# A helical minibinder against a mimivirus KilA-N domain

The starting design was an 81-residue helical minibinder set against the KilA-N domain of the putative KilA-N domain-containing protein L33, from Acanthamoeba polyphaga mimivirus. All structures and outcomes here are predictions from a structural model, plausible but untested by experiment.

Target sequence: RYTKCQYCDIYIIIDNENGYINITSLCSIISKKIGKEKTFKQWKKNKTSKEQVEEMAKLEKISEKKLFIDICSGPKKMQGKYIHPGLVTLVVHWISPEFAAKVSLWIEEW

Starting binder: SREEALEIMKKYYDPLREALENGDSIAVLRIVREARQEWRRRGFSPKEQSIAMLALAFALLEGENGKEKLKEIYEKLIKNV

Predicted structure:
């Protein structure tokens, strides 16, 4: 049911059926790498993020609640909040300036 | 196919980078949706669309060399699938 993919030391969990991405896990991994707590709950509280959620729901013609799925059962490492992939770029870049700098350094060192 | 995924990533990379640089998050959402629709029309599963989208998202973090790194990033993401 789930796919785990990896880029550098970043593990990303994807629900195979809907393509939603475990954003709880992704934010946790990035927060550890940058040494700052940046959580999905913090992102979701921003005014800009609320406008982005509303627009994605409008574009997809679904309710805003359906952009997120809570998985509370099954293997613990697969549990968490899953997000519509259309929003993931904005969440990842919101974490960014420190995350972007670290990704570039990892590639350059190789 | 991998080549079809990369073709669409390259098509949307520059418009998406400009939208991010301008702080135009609504444009980002629309460009991402259009790219995902093209992958879907090419027969990509929801999982495959999300992997391609992740490759594009990570390439955009790479700065000026990101477009050239799309293939490497995508191949690393699918290697463990």
């Amino acid at each position: 049911r789930y796919t785990k993919c990896q880029y550098c030391d970043i593990y990303i969990i994807i629900d195979n059926e809907n393509g939603y991405i475990n954003i709880t896990s992704l934010c946790s991994i990035i927060s550890k790498k940058i040494g700052k707590e940046k959580t999905f709950k913090q992102w979701k509280k921003n005014k800009t993020s609320k406008e982005q959620v509303e627009e994605m729901a409008k574009l997809e013609k679904i309710s805003e609640k359906k952009l997120f799925i809570d998985i509370c059962s099954g293997p613990k490492k697969m549990q968490g909040k899953y997000i519509h992939p259309g929003l993931v770029t904005l969440v990842v870049h919101w974490i960014s300036p420190e995350f972007a700098a670290k990704v570039s350094l990892w590639i350059e060192e190789w | 196919s991998r080549e079809e995924a990369l073709e669409i990533m390259k098509k949307y990379y520059d418009p998406l980078r400009e939208a991010l640089e301008n702080g135009d998050s609504i444009a980002v959402l629309r460009i991402v949706r259009e790219a995902r629709q093209e992958w879907r029309r090419r027969g990509f599963s929801p999982k495959e669309q999300s992997i391609a989208m992740l490759a594009l998202a990570f390439a955009l973090l790479e700065g000026e060399n990101g477009k050239e790194k799309l293939k490497e990033i995508y191949e690393k993401l699918i290697k463990n699938v």

Binder helix 2 lay along the target helix spanning Gln52 to Glu60. Helix 3 crossed a hydrophobic sheet surface formed by target Ile12, Ile14 and Ile21, then ended near target His93. Helix 4 followed the target strand from Thr3 to Tyr7. Each step below added mutations to the parent sequence, meaning the best design so far, and was judged against it.

## Helix 2 and the target's helical face

Step 1 changed leucine 29 to phenylalanine, lysine 47 to asparagine, glutamate 62 to valine and asparagine 80 to glutamate. The modelled interface deteriorated sharply. On helix 2, the larger Phe29 reached target Leu59, Gly86 and Leu87, but its neighbours Ser25 and Val28 lost contact with target Leu90. On helix 3, Val62 could not keep glutamate's hydrogen bond to target Tyr7. Crowding by the ring and the missing bond may both have mattered.

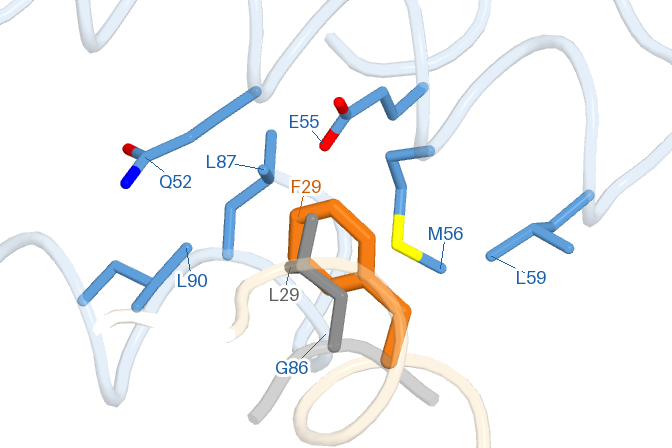
Leucine 29 to phenylalanine, with the old side chain in gray, the new one in orange, and target residues including Met56, Leu59 and Leu90 in blue. These views use one predicted model apiece and draw its polar contacts as dashes; some don't hold up in repeat predictions, and the text doesn't count them.

Step 2, valine 32 to aspartate with lysine 76 to glutamate, was predicted to be harmless but no help, so the parent sequence stood. Binder Asp32 traded a contact with target Gly86 for a hydrogen bond to target Thr89, while binder Arg33 let go of target Leu59, perhaps cancelling any gain. On helix 4, Glu76 rested against target Tyr7 as lysine had.

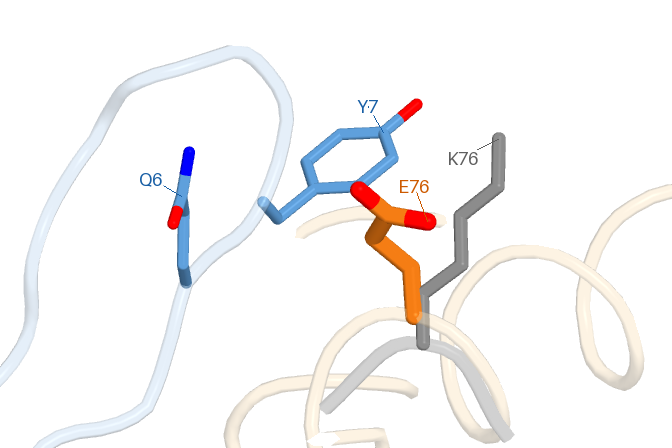
Lysine 76 to glutamate, beside target Gln6 and Tyr7.

## Helix 3 and its surroundings

Step 3 took phenylalanine 58 to glutamate, leucine 61 to asparagine and asparagine 80 to tryptophan, and came out far behind in the prediction. Binder Phe58 had covered target Tyr7, Ile10, Ile12 and Phe99, whereas glutamate reached only Tyr7. Binder Asn61 exchanged broad packing for a hydrogen bond to target Ser96, and Trp80 on helix 4 merely grazed the target. Putting a charge against a hydrophobic patch was a likely cost.

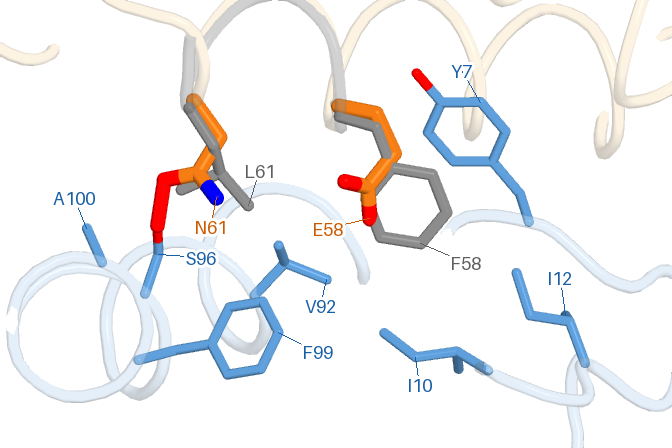
Leucine 61 to asparagine and phenylalanine 58 to glutamate, among target Tyr7, Ile10, Ile12, Ser96 and Phe99.

In step 4, leucine 61 to glutamate and valine 81 to glutamine improved the modelled interface, and both entered the parent sequence. Binder Leu61 had lain against target Val92, His93, Ser96, Phe99 and Ala100. Glutamate instead hydrogen-bonded to that histidine and serine, suggesting that this partly polar site suited an acceptor. At the binder's tail, Gln81 kept target Thr3 and added Cys5, so either mutation could have contributed.

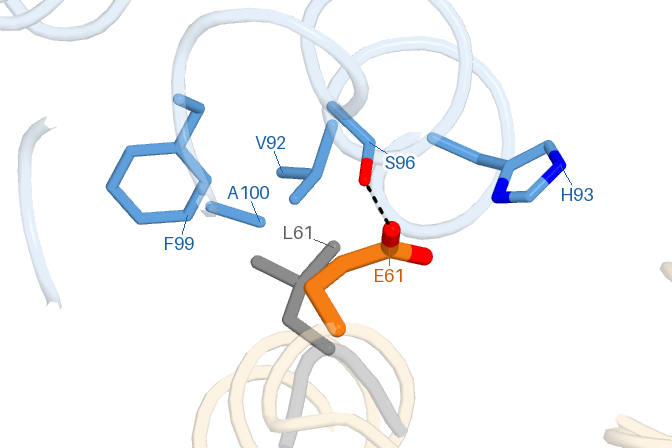
Leucine 61 to glutamate, with target Val92, His93, Ser96, Phe99 and Ala100.

Step 5 combined alanine 57 to asparagine, isoleucine 73 to leucine and asparagine 80 to glutamate. The result was less likely to bind, by the model. Binder Asn57 added a hydrogen bond to target Thr89, and binder Leu73 still met target Tyr7. However, binder Asn80 had by now formed a backbone hydrogen bond with target Gln6, and glutamate there held no lasting contact. Helix 2 also lost polar links to target Gln52 and Glu55. These losses probably outweighed the new bond.

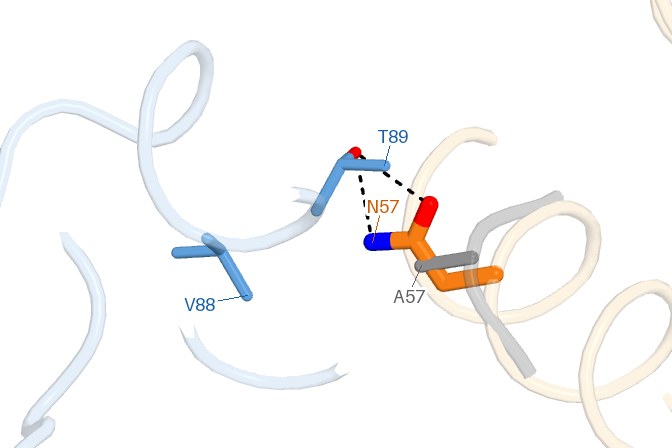
Alanine 57 to asparagine, next to target Val88 and Thr89.

Step 6 changed lysine 47 to serine, serine 50 to leucine, asparagine 80 to tyrosine and glutamine 81 to tryptophan, and was predicted to diminish binding greatly. The binder's small Ser50 had hydrogen-bonded to the backbone of target Gly19. Leucine could not, and its bulk may explain why binder Pro46 left target Glu17 and Asn18. Binder Ser47 gained a bond to target Asn16, but binder Tyr80 lost the backbone bond to target Gln6, and binder Trp81 no longer reached target Cys5.

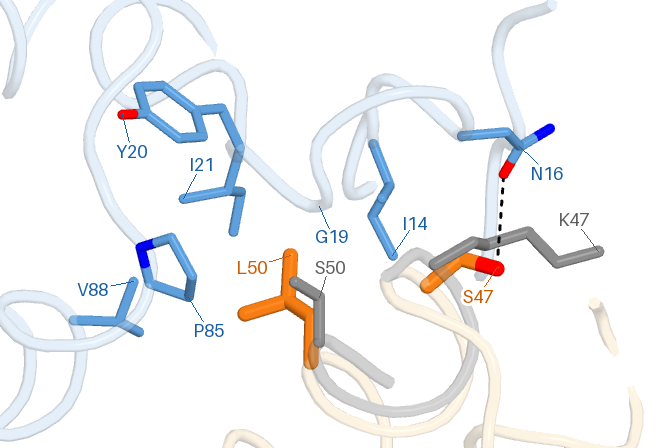
Serine 50 to leucine and lysine 47 to serine, near target Ile14, Asn16, Gly19, Ile21 and Pro85.

With valine 32 to glutamine, arginine 33 to tyrosine, arginine 36 to tryptophan and glutamate 61 to asparagine, step 7 fell behind in the prediction. Binder Gln32 and Trp36 made new contacts around target Gly86. Yet binder Tyr33 gave up the salt bridge to target Glu60, and binder Asn61 bonded to target Ser96 without engaging His93. The added contacts apparently did not replace what the charged side chains had supplied.

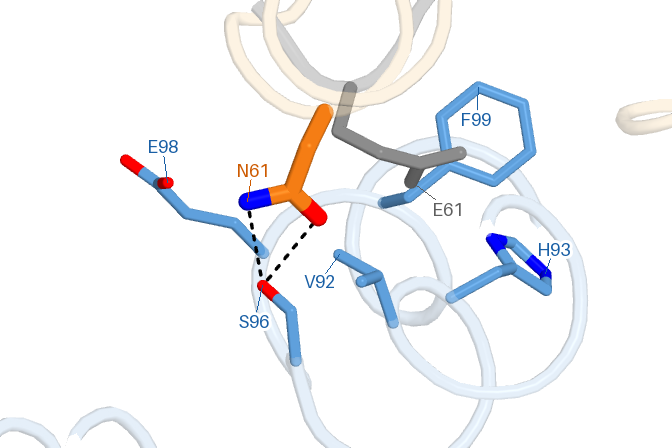
Glutamate 61 to asparagine, with target Val92, His93 and Ser96.

## The target strand from Thr3 to Tyr7

Step 8 brought isoleucine 26 to valine, lysine 76 to glutamate and asparagine 80 to serine. The set was predicted to boost binding slightly and was carried forward. Binder Val26 still touched target Glu55. Binder Ser80 held the backbone of target Gln6 and also met Cys5, while binder Glu76 hydrogen-bonded to the backbone of target Cys8, which it had not done in step 2. A closer fit of helix 4 along the strand may account for the small gain.

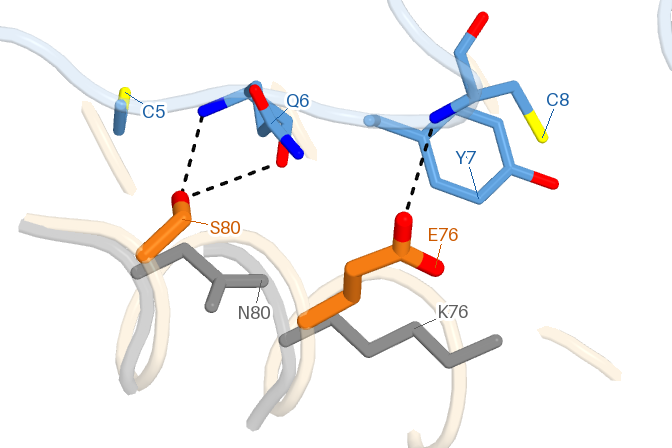
Asparagine 80 to serine and lysine 76 to glutamate, along target Cys5, Gln6, Tyr7 and Cys8.

Step 9 changed glutamate 21 to arginine, valine 32 to aspartate, alanine 35 to leucine and lysine 47 to valine. The prediction was essentially unchanged, and none was kept. Binder Val47, on helix 3, retained target Thr3 and Asn16 but not Ile14. Binder positions 21 and 35 had no stable partner on the target, and binder Asp32 only brushed target Gly86 and Thr89. Binder Arg30 lost its salt bridge as Arg36 gained one, possibly an even trade.

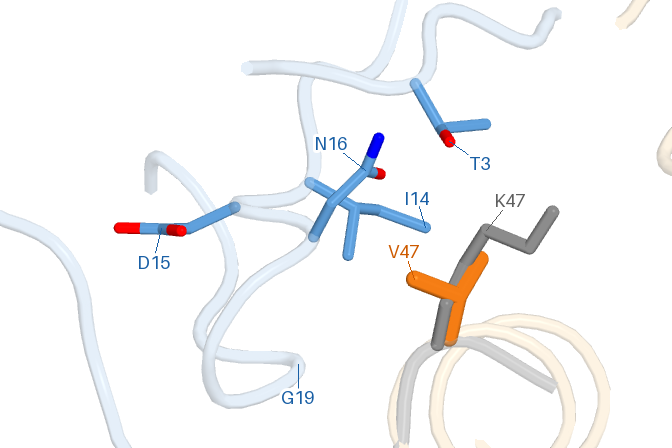
Lysine 47 to valine, near target Thr3, Ile14 and Asn16.

## Around target Thr89, His93 and Glu60

Step 10 joined glutamate 21 to arginine and valine 32 to aspartate with methionine 53 to threonine and lysine 71 to proline. It came out slightly ahead in the prediction and became the parent sequence. Binder Asp32 hydrogen-bonded to target Thr89, and binder Val28 settled against the same residue. Binder Thr53 remained at the fringe, with Arg21 and Pro71 off the interface. Since Asp32 had also appeared in steps that changed little, the contacts do not fully explain this gain.

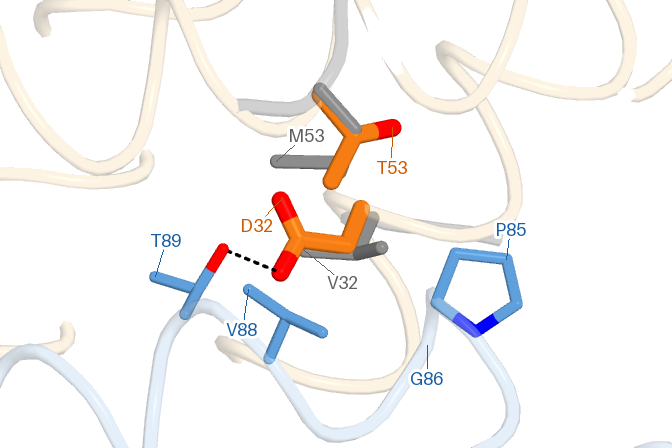
Valine 32 to aspartate and methionine 53 to threonine, around target Pro85, Gly86, Val88 and Thr89.

Step 11 took threonine 53 to isoleucine, glutamate 61 to leucine, leucine 77 to methionine and glutamine 81 to valine, a combination predicted to be harmful. Binder Leu61 spread over more of the target but lost the hydrogen bond to target His93. Binder Met77 kept target Tyr7 while releasing Cys5 and Gln6. Contacts at binder positions 53 and 81 hardly changed, making positions 61 and 77 the likelier causes.

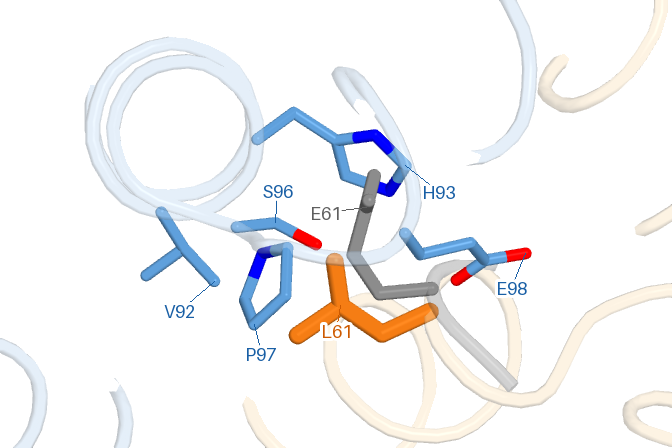
Glutamate 61 to leucine, with target Val92, His93, Ser96 and Glu98.

After arginine 33 to tyrosine and glutamate 62 to asparagine in step 12, the modelled interface deteriorated. Binder Asn62 preserved the hydrogen bond to target Tyr7. Binder Tyr33 lay against target Leu59 and Glu60 but lacked arginine's bond to the Leu59 backbone and its salt bridge, and neighbouring Asp32 lost its bond to target Thr89. As in step 7, a neutral ring seemed a poor substitute for a positive charge.

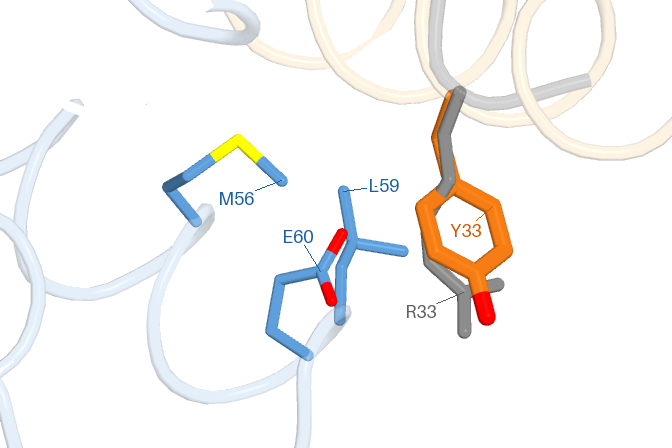
Arginine 33 to tyrosine, facing target Met56, Leu59 and Glu60.

Step 13, leucine 29 to tyrosine with glycine 63 to histidine, left the design less likely to bind, by the model. Binder Tyr29 hydrogen-bonded to target Glu60 but abandoned leucine's contacts with target Gln52, Glu55 and Leu90. Binder Arg30 lost its salt bridge, and binder Arg33 its hold on target Leu59. In a binder loop, His63 newly reached target Ala100 and Ala101. Together with step 1, this suggested that a ring at position 29 disturbed the seating of helix 2.

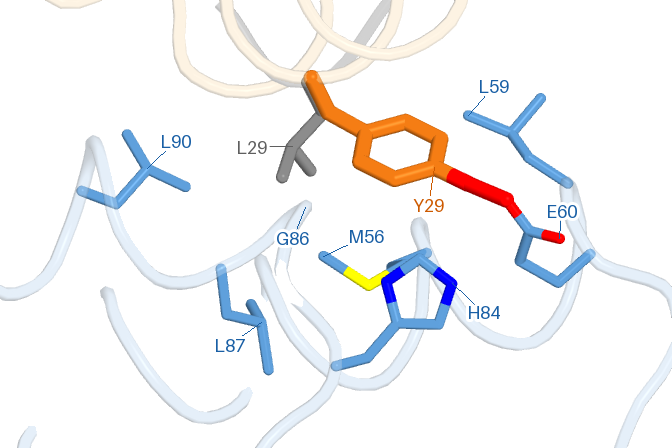
Leucine 29 to tyrosine, among target Met56, Leu59, Glu60, Gly86 and Leu90.

Step 14 changed lysine 47 to leucine, threonine 53 to isoleucine, glutamate 61 to leucine and leucine 77 to phenylalanine, and was predicted to diminish binding. In the binder, Leu47 kept lysine's partners, Ile53 stayed marginal and Phe77 extended to target Ile12. Binder Leu61 again traded the bond to target His93 for wider packing. That trade is a plausible cause, although Ile53 accompanied both returns to leucine and cannot be ruled out.

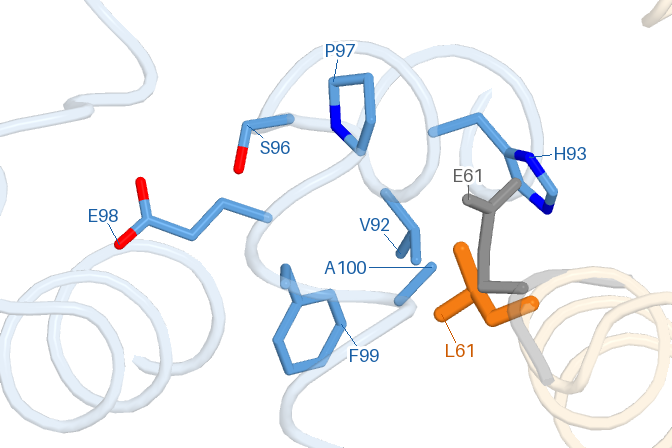
Glutamate 61 to leucine, beside target Val92, His93, Phe99 and Ala100.

## The whole interface

The best design was the one from step 10, which came out far ahead of the start in the prediction and had a confidently modelled interface. Its new residues were Arg21, Val26, Asp32, Thr53, Glu61, Pro71, Glu76, Ser80 and Gln81.

Final binder: SREEALEIMKKYYDPLREALRNGDSVAVLRIDREARQEWRRRGFSPKEQSIATLALAFALEEGENGKEKLPEIYEELIKSQ

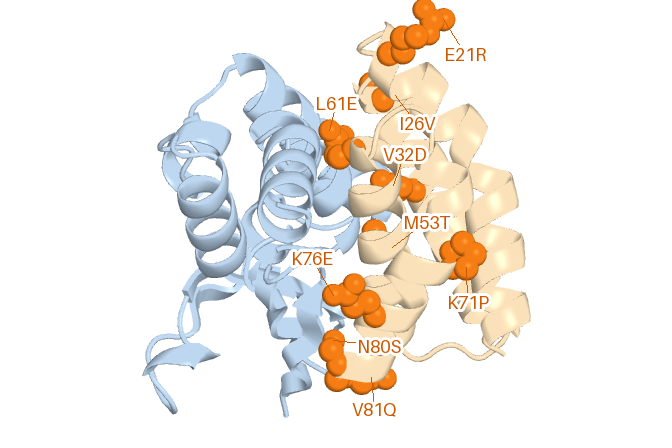
The final complex, with the target in pale blue, the binder in pale orange and side chains that differ from the start as orange spheres.

No mutation was tested alone, so preferences at single positions remain inferences. The predictions favored a hydrophobic centre, with binder Ile51, Leu54 and Phe58 over the target's sheet and binder Leu29 between target Met56 and Leu90. Around it they favored specific polar partners: arginine at binder position 33 for target Glu60, glutamate at 61 for target His93, and a small serine at 50 for the backbone of target Gly19. Along the target strand, they leaned toward binder Leu77 flanked by the backbone-bonding Glu76 and Ser80.

The predictions disfavored designs with rings at binder positions 29 or 33, bulk at 50, a charge at 58, or a side chain at 61 that failed to hydrogen-bond to target His93, even when those designs gained contacts elsewhere.